Target, the deoxyribonuclease TATDN1: MNIASKLIRMKLIDIGANLTDPVFRGIYRGKQKHCDDFEDVLHRGFNVGIEKLIVTGGSLTESMKSIEVCADNPKLFCTVGCHPTRCDEFKADPEYFSKLKSLLTCDKVVAIGECGLDYDRLNFCAKDVQLEYFDRQFELAKQTKLPMFLHCRNSHSDFVNIMKRHRGDIVGGVVHSFTGTA

Starting binder, a 123-residue nanobody: QVQLVESGGGLAKPGGSLRLSCVATGTSVRRALAGWYRQAPGKDRELVAEIDKHGRTDYADSVKGRFTISRDDAKNAVYLQMSDLKSEDTAVYYCNIIIISRSGGTLSIYSYWGQGTRVTVSS

Computed backbone of the complex, before any changes:
């Protein structure tokens, strides 16, 4: 009965076709809603023939909740990572990175993320902190060979530079973008 | 009650070797993410090496090729073989074990630390 209230929100990424940089394979496409409407997102996905959904983890706690939700749902899979706006949590807990890494042995985890840069949200987490811990999360992808679920908002230059630095270490990724002008 | 007991620290000369041991009681290392951390004076604690339940290892860049982490599940132990020691390796070394437990659909992460063993590398 209460399992639905514990579901971590699912984000669908519509990947537009205009970005051909070999460092990453995603396309910035400016539309995504916050998961307040989770049931509507699921309904739309299943109505258009989507058979499986990925629940995104945006922090250590949300990654754990995503795994819990997905364990009982054969159509759900999840990510493990720390969103750019939550990266101060790395500084608050010296074990944060190892704890994220420990979650990667769970079968339902299919990608590292959501992680990246959000320069529209610098009031939540400073630029230098976002850069440092985005860079660090590539170690998770390198070790596991999992693809990455990436966030890039108003930060394309730094995002591309970091992706180029790590391109030999990752198997691929999908760039998830928000519409930044609302 | 979970306890991690480190041993094997001490004084070494540059180029020397030490082997650190960490024996766990009250829990099993078999399903753990196990690791060695170190803390030099005036610095933050840093990861040195980690080994997961599948035997996959990860090393800090500063120790790659010189240190080897291993585990012996039958002895409930985690080891750090340190070779070609340098003065920069001087630190207190801590054993860490991270265990994920699932109960009633809820995940919990438990982290356990030893008290540390000092390694000093000096000429």
């Amino acid at each position: 009965m209460n399992i639905a209230s514990k579901l971590i929100r699912m984000k669908l990424i519509d990947i537009g076709a205009n970005l051909t940089d070999p460092v990453f394979r995603g396309i910035y496409r400016g539309k995504q809603k916050h998961c307040d409407d989770f049931e509507d997102v699921l309904h739309r996905g299943f109505n258009v023939g989507i058979e499986k959904l990925i629940v995104t983890g945006g922090s250590l706690t949300e990654s754990m909740k995503s795994i819990e939700v997905c364990a009982d749902n054969p159509k759900l899979f999840c990510t493990v990572g720390c969103h750019p706006t939550r990266c101060d949590e790395f500084k608050a807990d010296p074990e944060y990175f190892s704890k994220l890494k420990s979650l990667l042995t769970c079968d339902k985890v299919v990608a590292i993320g959501e992680c990246g840069l959000d320069y529209d949200r610098l009031n939540f987490c400073a630029k230098d902190v976002q850069l440092e811990y985005f860079d660090r999360q590539f170690e998770l992808a390198k070790q596991t060979k999992l693809p990455m679920f990436l966030h890039c908002r108003n930060s394309h230059s730094d995002f591309v530079n970091i992706m180029k630095r790590h391109r030999g270490d990752i198997v691929g990724g999908v760039v998830h973008s928000f519409t930044g002008t609302a | 009650q979970v306890q991690l007991v480190e041993s094997g620290g001490g004084l070494a000369k540059p180029g020397g070797s030490l082997r650190l041991s960490c024996v766990a009681t009250g829990t099993s290392v078999r399903r753990a993410l196990a690791g060695w951390y170190r803390q030099a004076p005036g610095k933050d604690r840093e990861l040195v090496a980690e080994i997961d339940k599948h035997g996959r290892t990860d090393y800090a860049d500063s120790v790659k090729g010189r240190f080897t982490i291993s585990r012996d599940d039958a002895k409930n132990a985690v080891y750090l073989q340190m070779s070609d020691l340098k003065s920069e390796d001087t630190a207190v070394y801590y054993c860490n074990i991270i265990i994920i437990s699932r109960s009633g659909g809820t995940l919990s992460i438990y982290s356990y630390w030893g008290q540390g063993t000092r390694v000093t590398v000096s000429s």

The site is mostly helical, comprising target residues L60, M64, I67, E68 and A71, the stretch from E95 to L104, and Q143 and T144, with D72 and T105 in loops. Residues are numbered sequentially along each chain, not by an antibody scheme. All structures and binding effects described here are computed predictions, not experimental measurements.

In the starting complex, the binder's CDR3 residues I98, I100, L107 and I109 lie against the target's M64, I67, E68, S98, K99, S102 and L103. CDR1 contributes L33, which rests on target K101 and S102, and CDR2 contributes E50 and D58, both salt-bridged to K101. Binder Y37 hydrogen-bonds to target S98, and binder S111 and W113 to target E95. Each mutant is made from and compared with the reference, the best design so far, which is initially the starting nanobody.

The first mutant combines D to T at position 58, N to Q at 96, G to R at 104 and T to I at 106, and is predicted to strengthen binding. In CDR2, T58 gives up the salt bridge to target K101 and only brushes that residue, E139 and Q143. In CDR3, Q96 and I106 remain marginal and R104 finds no lasting partner, while elsewhere binder H54 settles against target T105. These contacts do not clearly explain the gain, but the salt bridge from position 58 appears dispensable. All four mutations enter the reference.

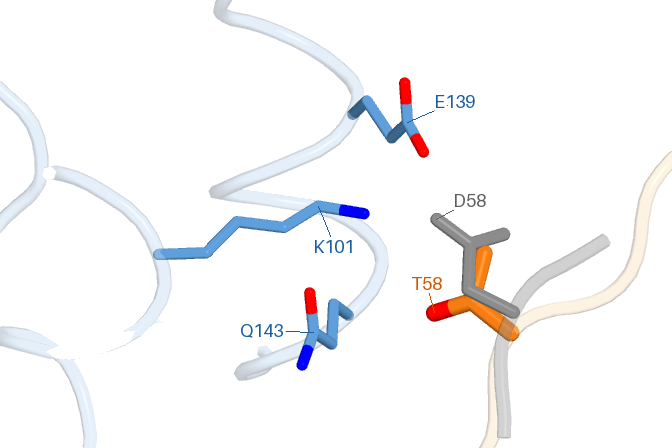
D to T at binder position 58 beside target K101, E139 and Q143, with the old side chain gray, the new one orange and target residues blue. Dashes in these pictures mark polar contacts in a single prediction; only those that persist from model to model count as bonds in the text.

With R to Q at position 56 and I to W at 109, predicted binding is much weaker, and no reliable complex is obtained. In the reference, binder R56 lies against target T144, and I109 fits among target M64, K99 and L103. The indole may be too large for that space, although shortening R56 could also contribute. The reference is retained.

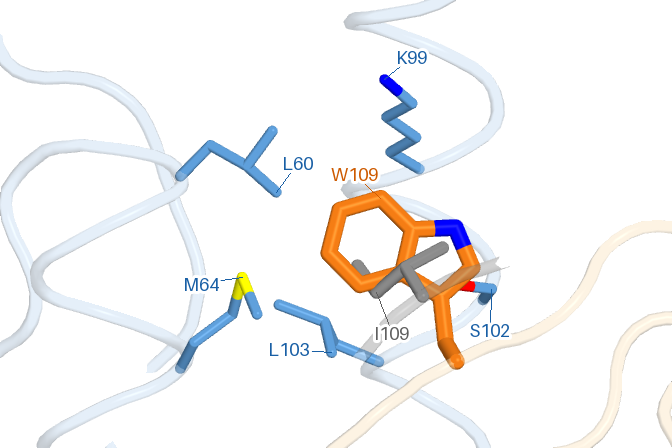
I to W at binder position 109, with target L60, M64, K99, S102 and L103.

The pairing of I to V at position 98 with L to N at 107 is computed to be strongly unfavorable, leaving the binder without a credible placement. Binder I98 normally covers target S98 and S102. L107 lies across target M64, I67 and E68, and also makes a backbone hydrogen bond with E68. A polar amide is probably a poor partner for methionine and isoleucine, and the smaller valine may loosen the packing further.

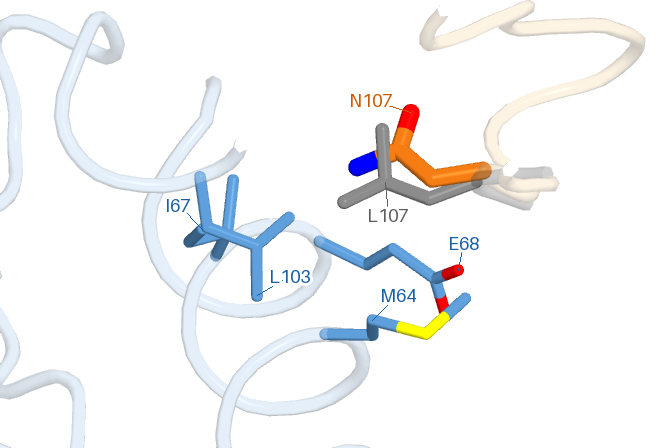
L to N at binder position 107, with target M64, I67, E68 and L103.

The next mutant carries I to T at position 100, S to G at 108, I to F at 109 and S to R at 111. Computed binding goes down sharply, and the arrangement of the chains becomes uncertain. Threonine puts a hydroxyl where I100 meets target S102 and L103, phenylalanine enlarges position 109, and arginine replaces the small hydrogen-bond partner of target E95. Glycine may also make CDR3 more flexible. These effects cannot be separated.

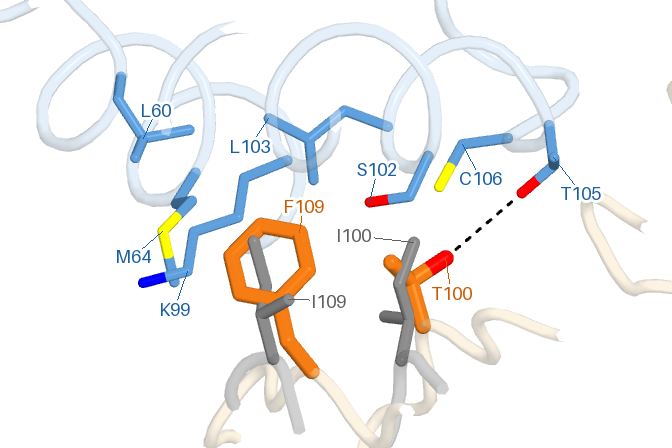
I to F at binder position 109 and I to T at 100, with target L60, M64, K99, S102, L103, T105 and C106.

Changing T to P at position 58, R to K at 102, I to V at 106 and L to R at 107 is predicted to be very harmful. No dependable structure emerges, so only the former contacts offer clues. Binder T58 and I106 are peripheral, whereas R102 forms a salt bridge with target D72, which lysine could in principle preserve. A charge on the nonpolar surface under position 107 is a plausible cause, as is the backbone constraint of proline.

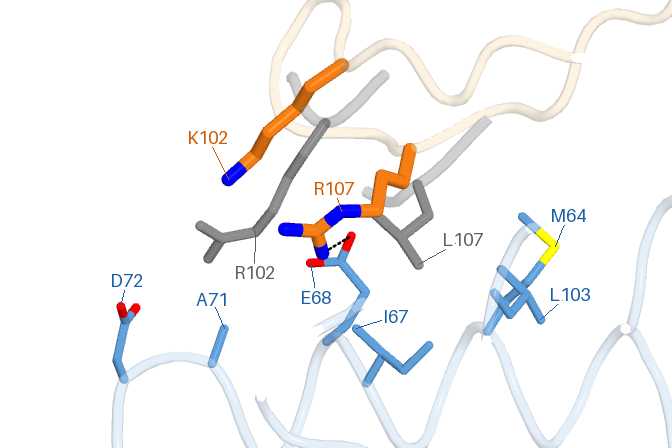
L to R at binder position 107 and R to K at 102, with target M64, I67, E68, A71, D72 and L103.

Q to Y at position 96, together with G to L at 105, is predicted to weaken binding greatly. Binder Y96 only grazes target S98, and L105 only grazes target E68 and D72. Some contacts appear elsewhere, including a hydrogen bond from binder E50 to target S98, so the interface does not account for the loss. One possibility is that CDR3 needs a backbone conformation at 105 that glycine adopts most easily.

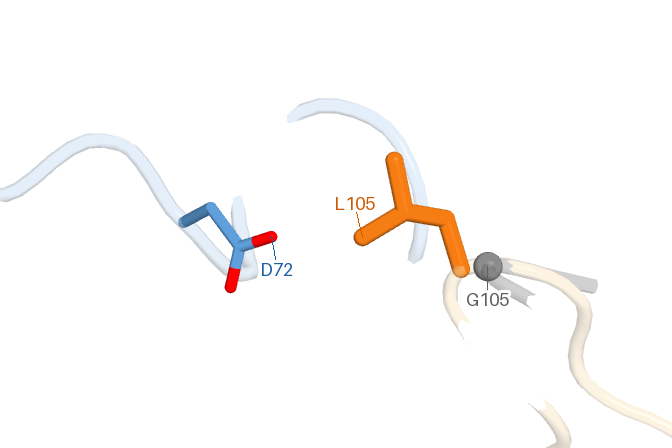
G to L at binder position 105, with target D72.

For D to Y at position 52 and R to H at 102, predicted binding is far weaker. Binder Y52 rests on target T105 as the aspartate did, but binder H54 loses its contact there. H102, shorter than arginine and mostly uncharged, no longer pairs with target D72 and merely skims E68 and A71. These losses probably outweigh a new hydrogen bond from binder R56 to the backbone of target Q143.

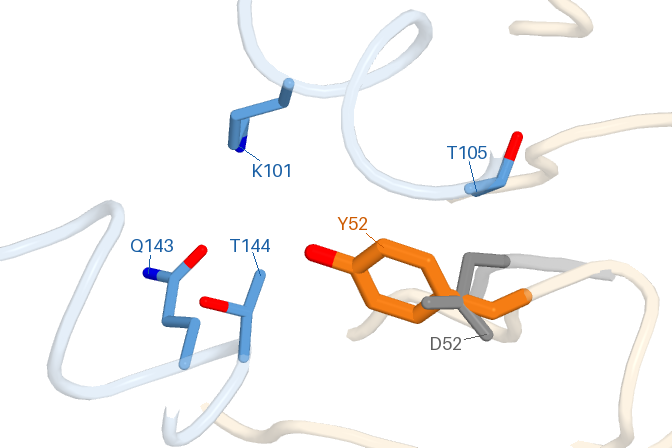
D to Y at binder position 52, with target K101, T105, Q143 and T144.

When T to I at position 57 is joined by I to V at 100, computed binding goes up. Position 57 has no stable contact with the target before or after, and binder V100 lies against target S102 and L103 just as isoleucine did. A smaller nonpolar side chain evidently suffices there, but the unchanged contacts leave the improvement unexplained. Both mutations are carried forward.

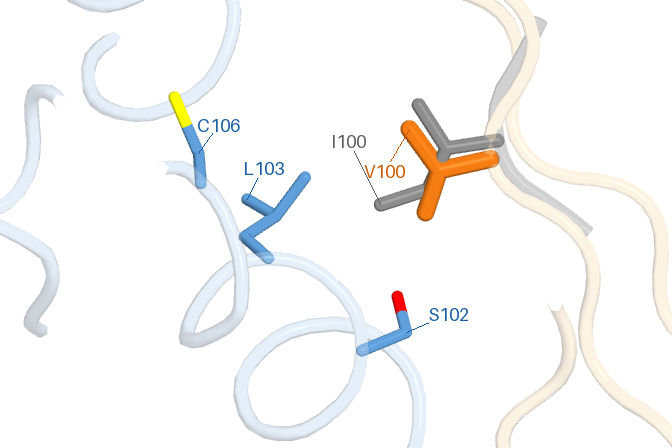
I to V at binder position 100, with target S102, L103 and C106.

K to S at position 53 and S to T at 101 are together computed to be favorable. Binder S53 largely withdraws from target T105, which the lysine lay against, and position 101 stays clear of the target. Meanwhile binder T58 gains a hydrogen bond to target Q143. Removing a long, flexible side chain may let CDR2 settle better, although neither mutation is tested alone. This mutant becomes the reference.

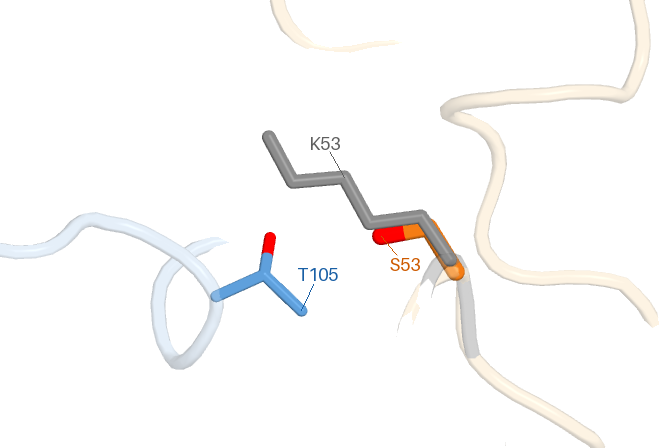
K to S at binder position 53, with target T105.

A mutant with L to Q at position 33 and G to M at 105 is predicted to weaken binding severely. Binder L33 covers target S98, K101 and S102, whereas glutamine keeps the packing only at S102 and hydrogen-bonds to the backbone of S98 and S102. Binder D52 trades target T105 for Q143, and binder Y37 and R56 lose their hydrogen bonds to target S98 and L104. The new polar contacts seem a poor exchange for leucine's fit. M105 makes little contact, but again removes the glycine.

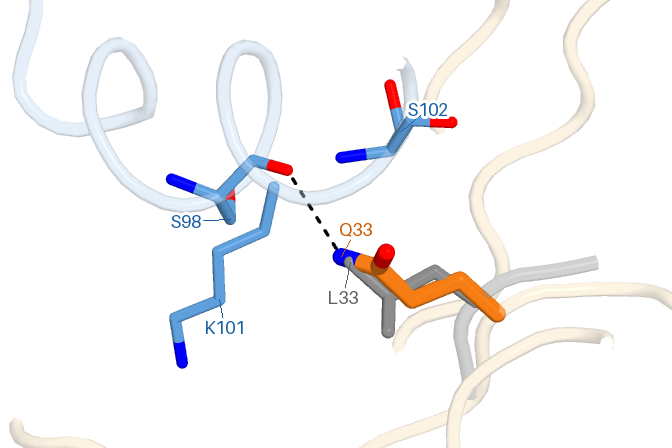
L to Q at binder position 33, with target S98, K101 and S102.

Predicted binding is much weaker with R to G at position 56, L to F at 107, I to R at 109 and S to T at 111, and the complex cannot be modelled with confidence. In the reference, binder R56 hydrogen-bonds to the backbone of target L104 and lies along Q143 and T144, a reach that glycine lacks entirely. R109 would place a charge beside target K99 and the nonpolar M64 and L103. Either could be costly, as could the added bulk at 107 and 111.

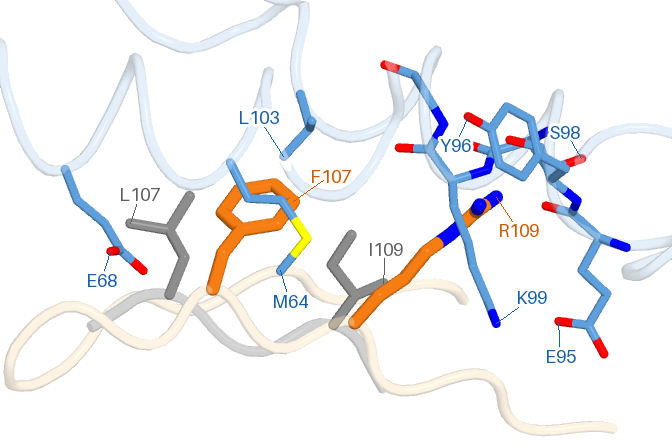
L to F at binder position 107 and I to R at 109, with the mutant laid onto the earlier design's pose beside target M64, E68, E95, Y96, S98, K99, L100 and L103.

H to F at position 54 with I to T at 106 is predicted to be harmless, though no improvement. Binder F54 takes over the histidine's contact with target T105, and T106 remains at the fringe of target E68. The contact at 54 therefore seems not to need the imidazole nitrogens. The reference stays as it is.

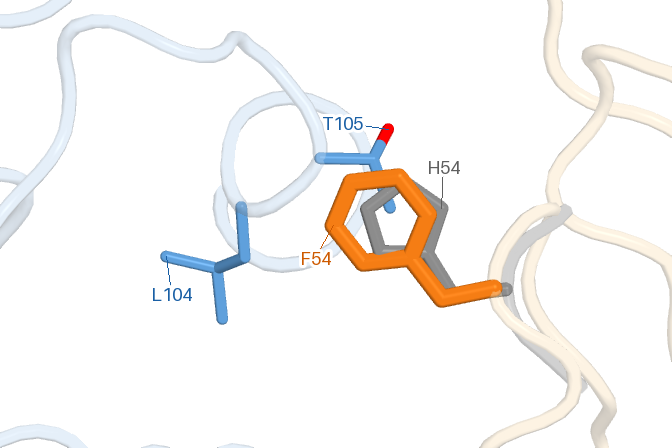
H to F at binder position 54, with target L104 and T105.

The combination of L to A at position 33, S to M at 53, V to Y at 100 and S to R at 108 is computed to be highly unfavorable and yields no trustworthy binding mode. Alanine would leave much of the surface of target S98, K101 and S102 uncovered, while tyrosine may crowd target S102 and L103. Binder positions 53 and 108 have only faint contacts in the reference, which makes them less obvious suspects.

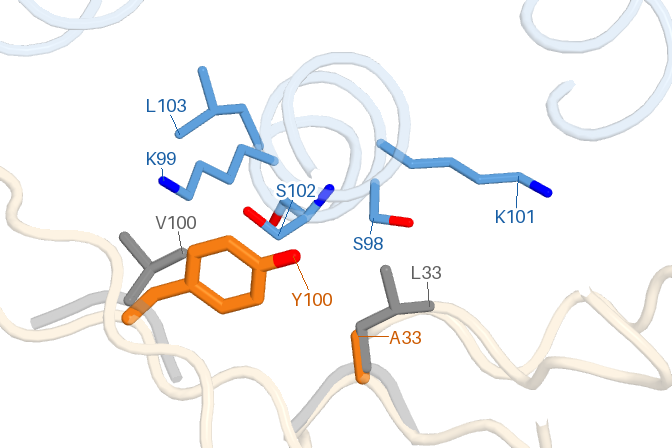
V to Y at binder position 100 and L to A at 33, with the mutant laid onto the earlier design's pose beside target S98, K99, K101, S102 and L103.

With H to N at position 54 and I to R at 106, computed binding is essentially unchanged. Binder N54 still rests on target T105, and R106 forms no salt bridge with target E68 despite being close to it. Both positions appear to accept varied chemistry, and neither mutation is kept.

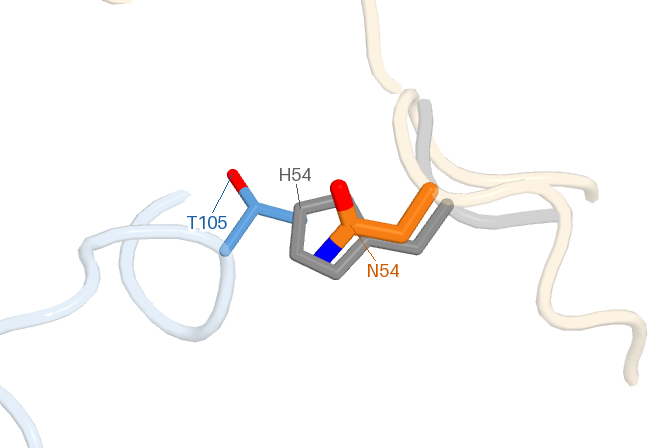
H to N at binder position 54, with target T105.

I to F at position 57 and L to V at 107 are together predicted to be neutral. Binder F57 stays at the edge of target Q143. V107 preserves the packing on target M64, I67 and E68 as well as the backbone hydrogen bond, and binder R102 gains contact with target A71. A smaller aliphatic residue thus appears adequate at 107, but the reference keeps its leucine.

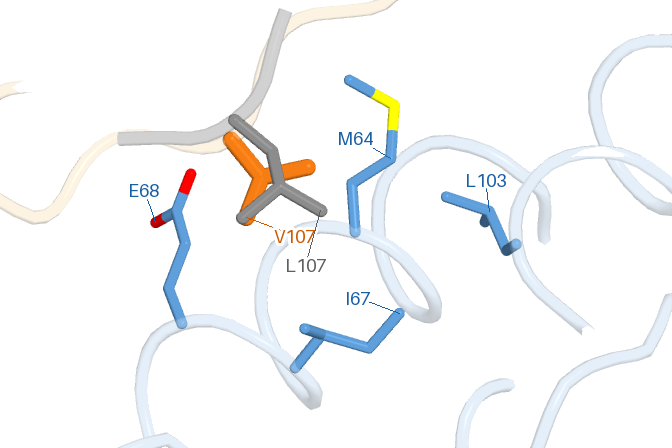
L to V at binder position 107, with target M64, I67, E68 and L103.

Computed binding goes down steeply for H to Y at position 54, R to T at 56, V to R at 100 and L to F at 107. The interface nevertheless gains contacts. Binder Y54 hydrogen-bonds to the backbone of target T105, R100 to target T105 and the S102 backbone, and F107 extends to target L103 and C106. Binder T56, however, loses target L104 and T144. That loss, or the cost of burying arginine beside L103, may outweigh the additions, since more contacts need not mean a better fit.

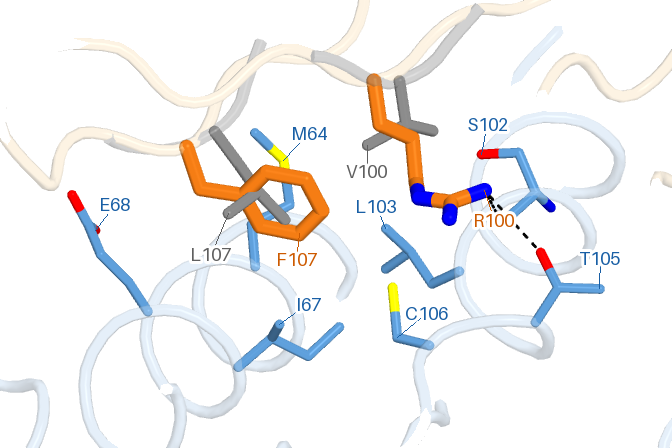
L to F at binder position 107 and V to R at 100, with target M64, I67, E68, S102, L103, T105 and C106.

Mutating L to R at position 33, E to Q at 50, I to V at 106 and I to L at 109 is predicted to be very harmful. Binder R33 touches only target K101, a like charge, while Q50 exchanges its salt bridge to that lysine for a hydrogen bond to target S98. The electrostatics around K101 therefore probably worsen on both sides. V106 remains marginal, and L109 keeps target M64 and K99 but loses L103, suggesting that the position of the side-chain branch matters.

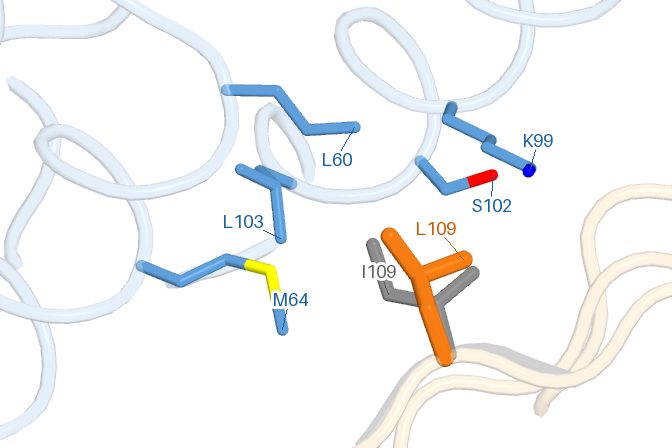
I to L at binder position 109, with target L60, M64, K99, S102 and L103.

For H to Q at position 54 with I to W at 109, predicted binding is far weaker, and the binder has no well-defined position. Because binder position 54 tolerates both phenylalanine and asparagine against target T105, tryptophan is the likelier cause. Both mutants containing it lose a reliable complex, consistent with limited room among target M64, K99 and L103.

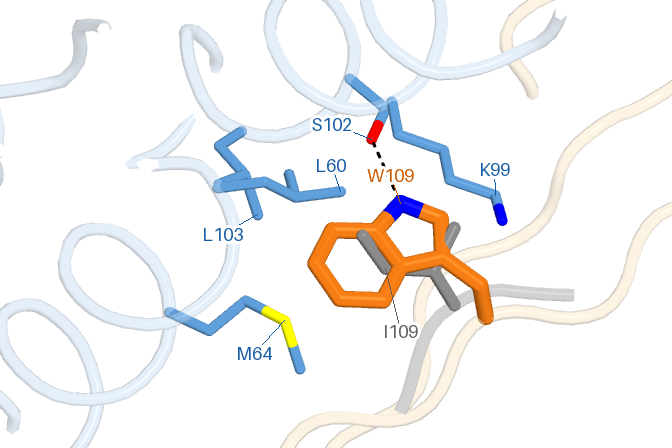
I to W at binder position 109, with target L60, M64, K99, S102 and L103.

The best design overall is the reference established by the mutations at 53 and 101. It carries S53, I57, T58, Q96, V100, T101, R104 and I106 in place of the starting residues. Its interface is modelled with confidence and now includes a hydrogen bond from binder Q96 to target E95. Its predicted binding is much stronger than that of the starting nanobody.

Final sequence: QVQLVESGGGLAKPGGSLRLSCVATGTSVRRALAGWYRQAPGKDRELVAEIDSHGRITYADSVKGRFTISRDDAKNAVYLQMSDLKSEDTAVYYCQIIIVTRSRGILSIYSYWGQGTRVTVSS

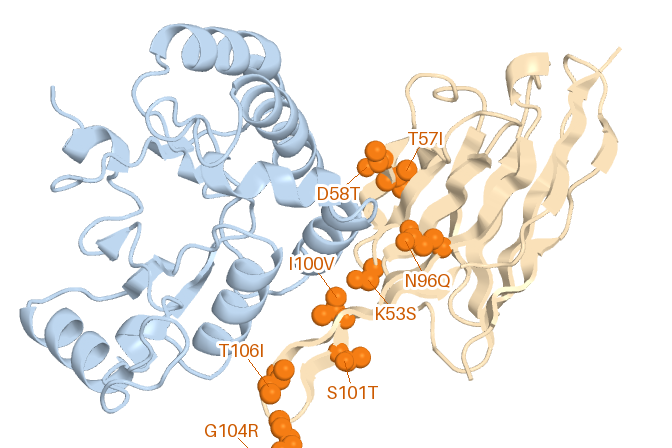
The whole final complex, with the target pale blue, the binder pale orange and side chains that differ from the start shown as orange spheres.

Against this target, the predictions favor compact aliphatic side chains at the center of the interface. These are leucine or valine at binder position 107 over target M64 and I67, isoleucine at 109 among target M64, K99 and L103, valine or isoleucine at 100 against target S102 and L103, and leucine at 33 with isoleucine at 98 over target S98 and S102. Around them, the favored design keeps salt bridges from binder E50 to target K101 and from binder R102 to target D72, along with the long R56 reaching target L104, Q143 and T144. Its hydrogen bonds include binder Y37 to target S98, T58 to target Q143, and Q96, S111 and W113 to target E95.

Binder positions 54, 57 and 106 offer the most freedom. The predictions disfavor mutants that put aromatic, charged or polar side chains into the aliphatic center, shorten R56, or replace the binder's R102 or G105. Because every mutant combines several mutations, these preferences are inferences from recurring patterns.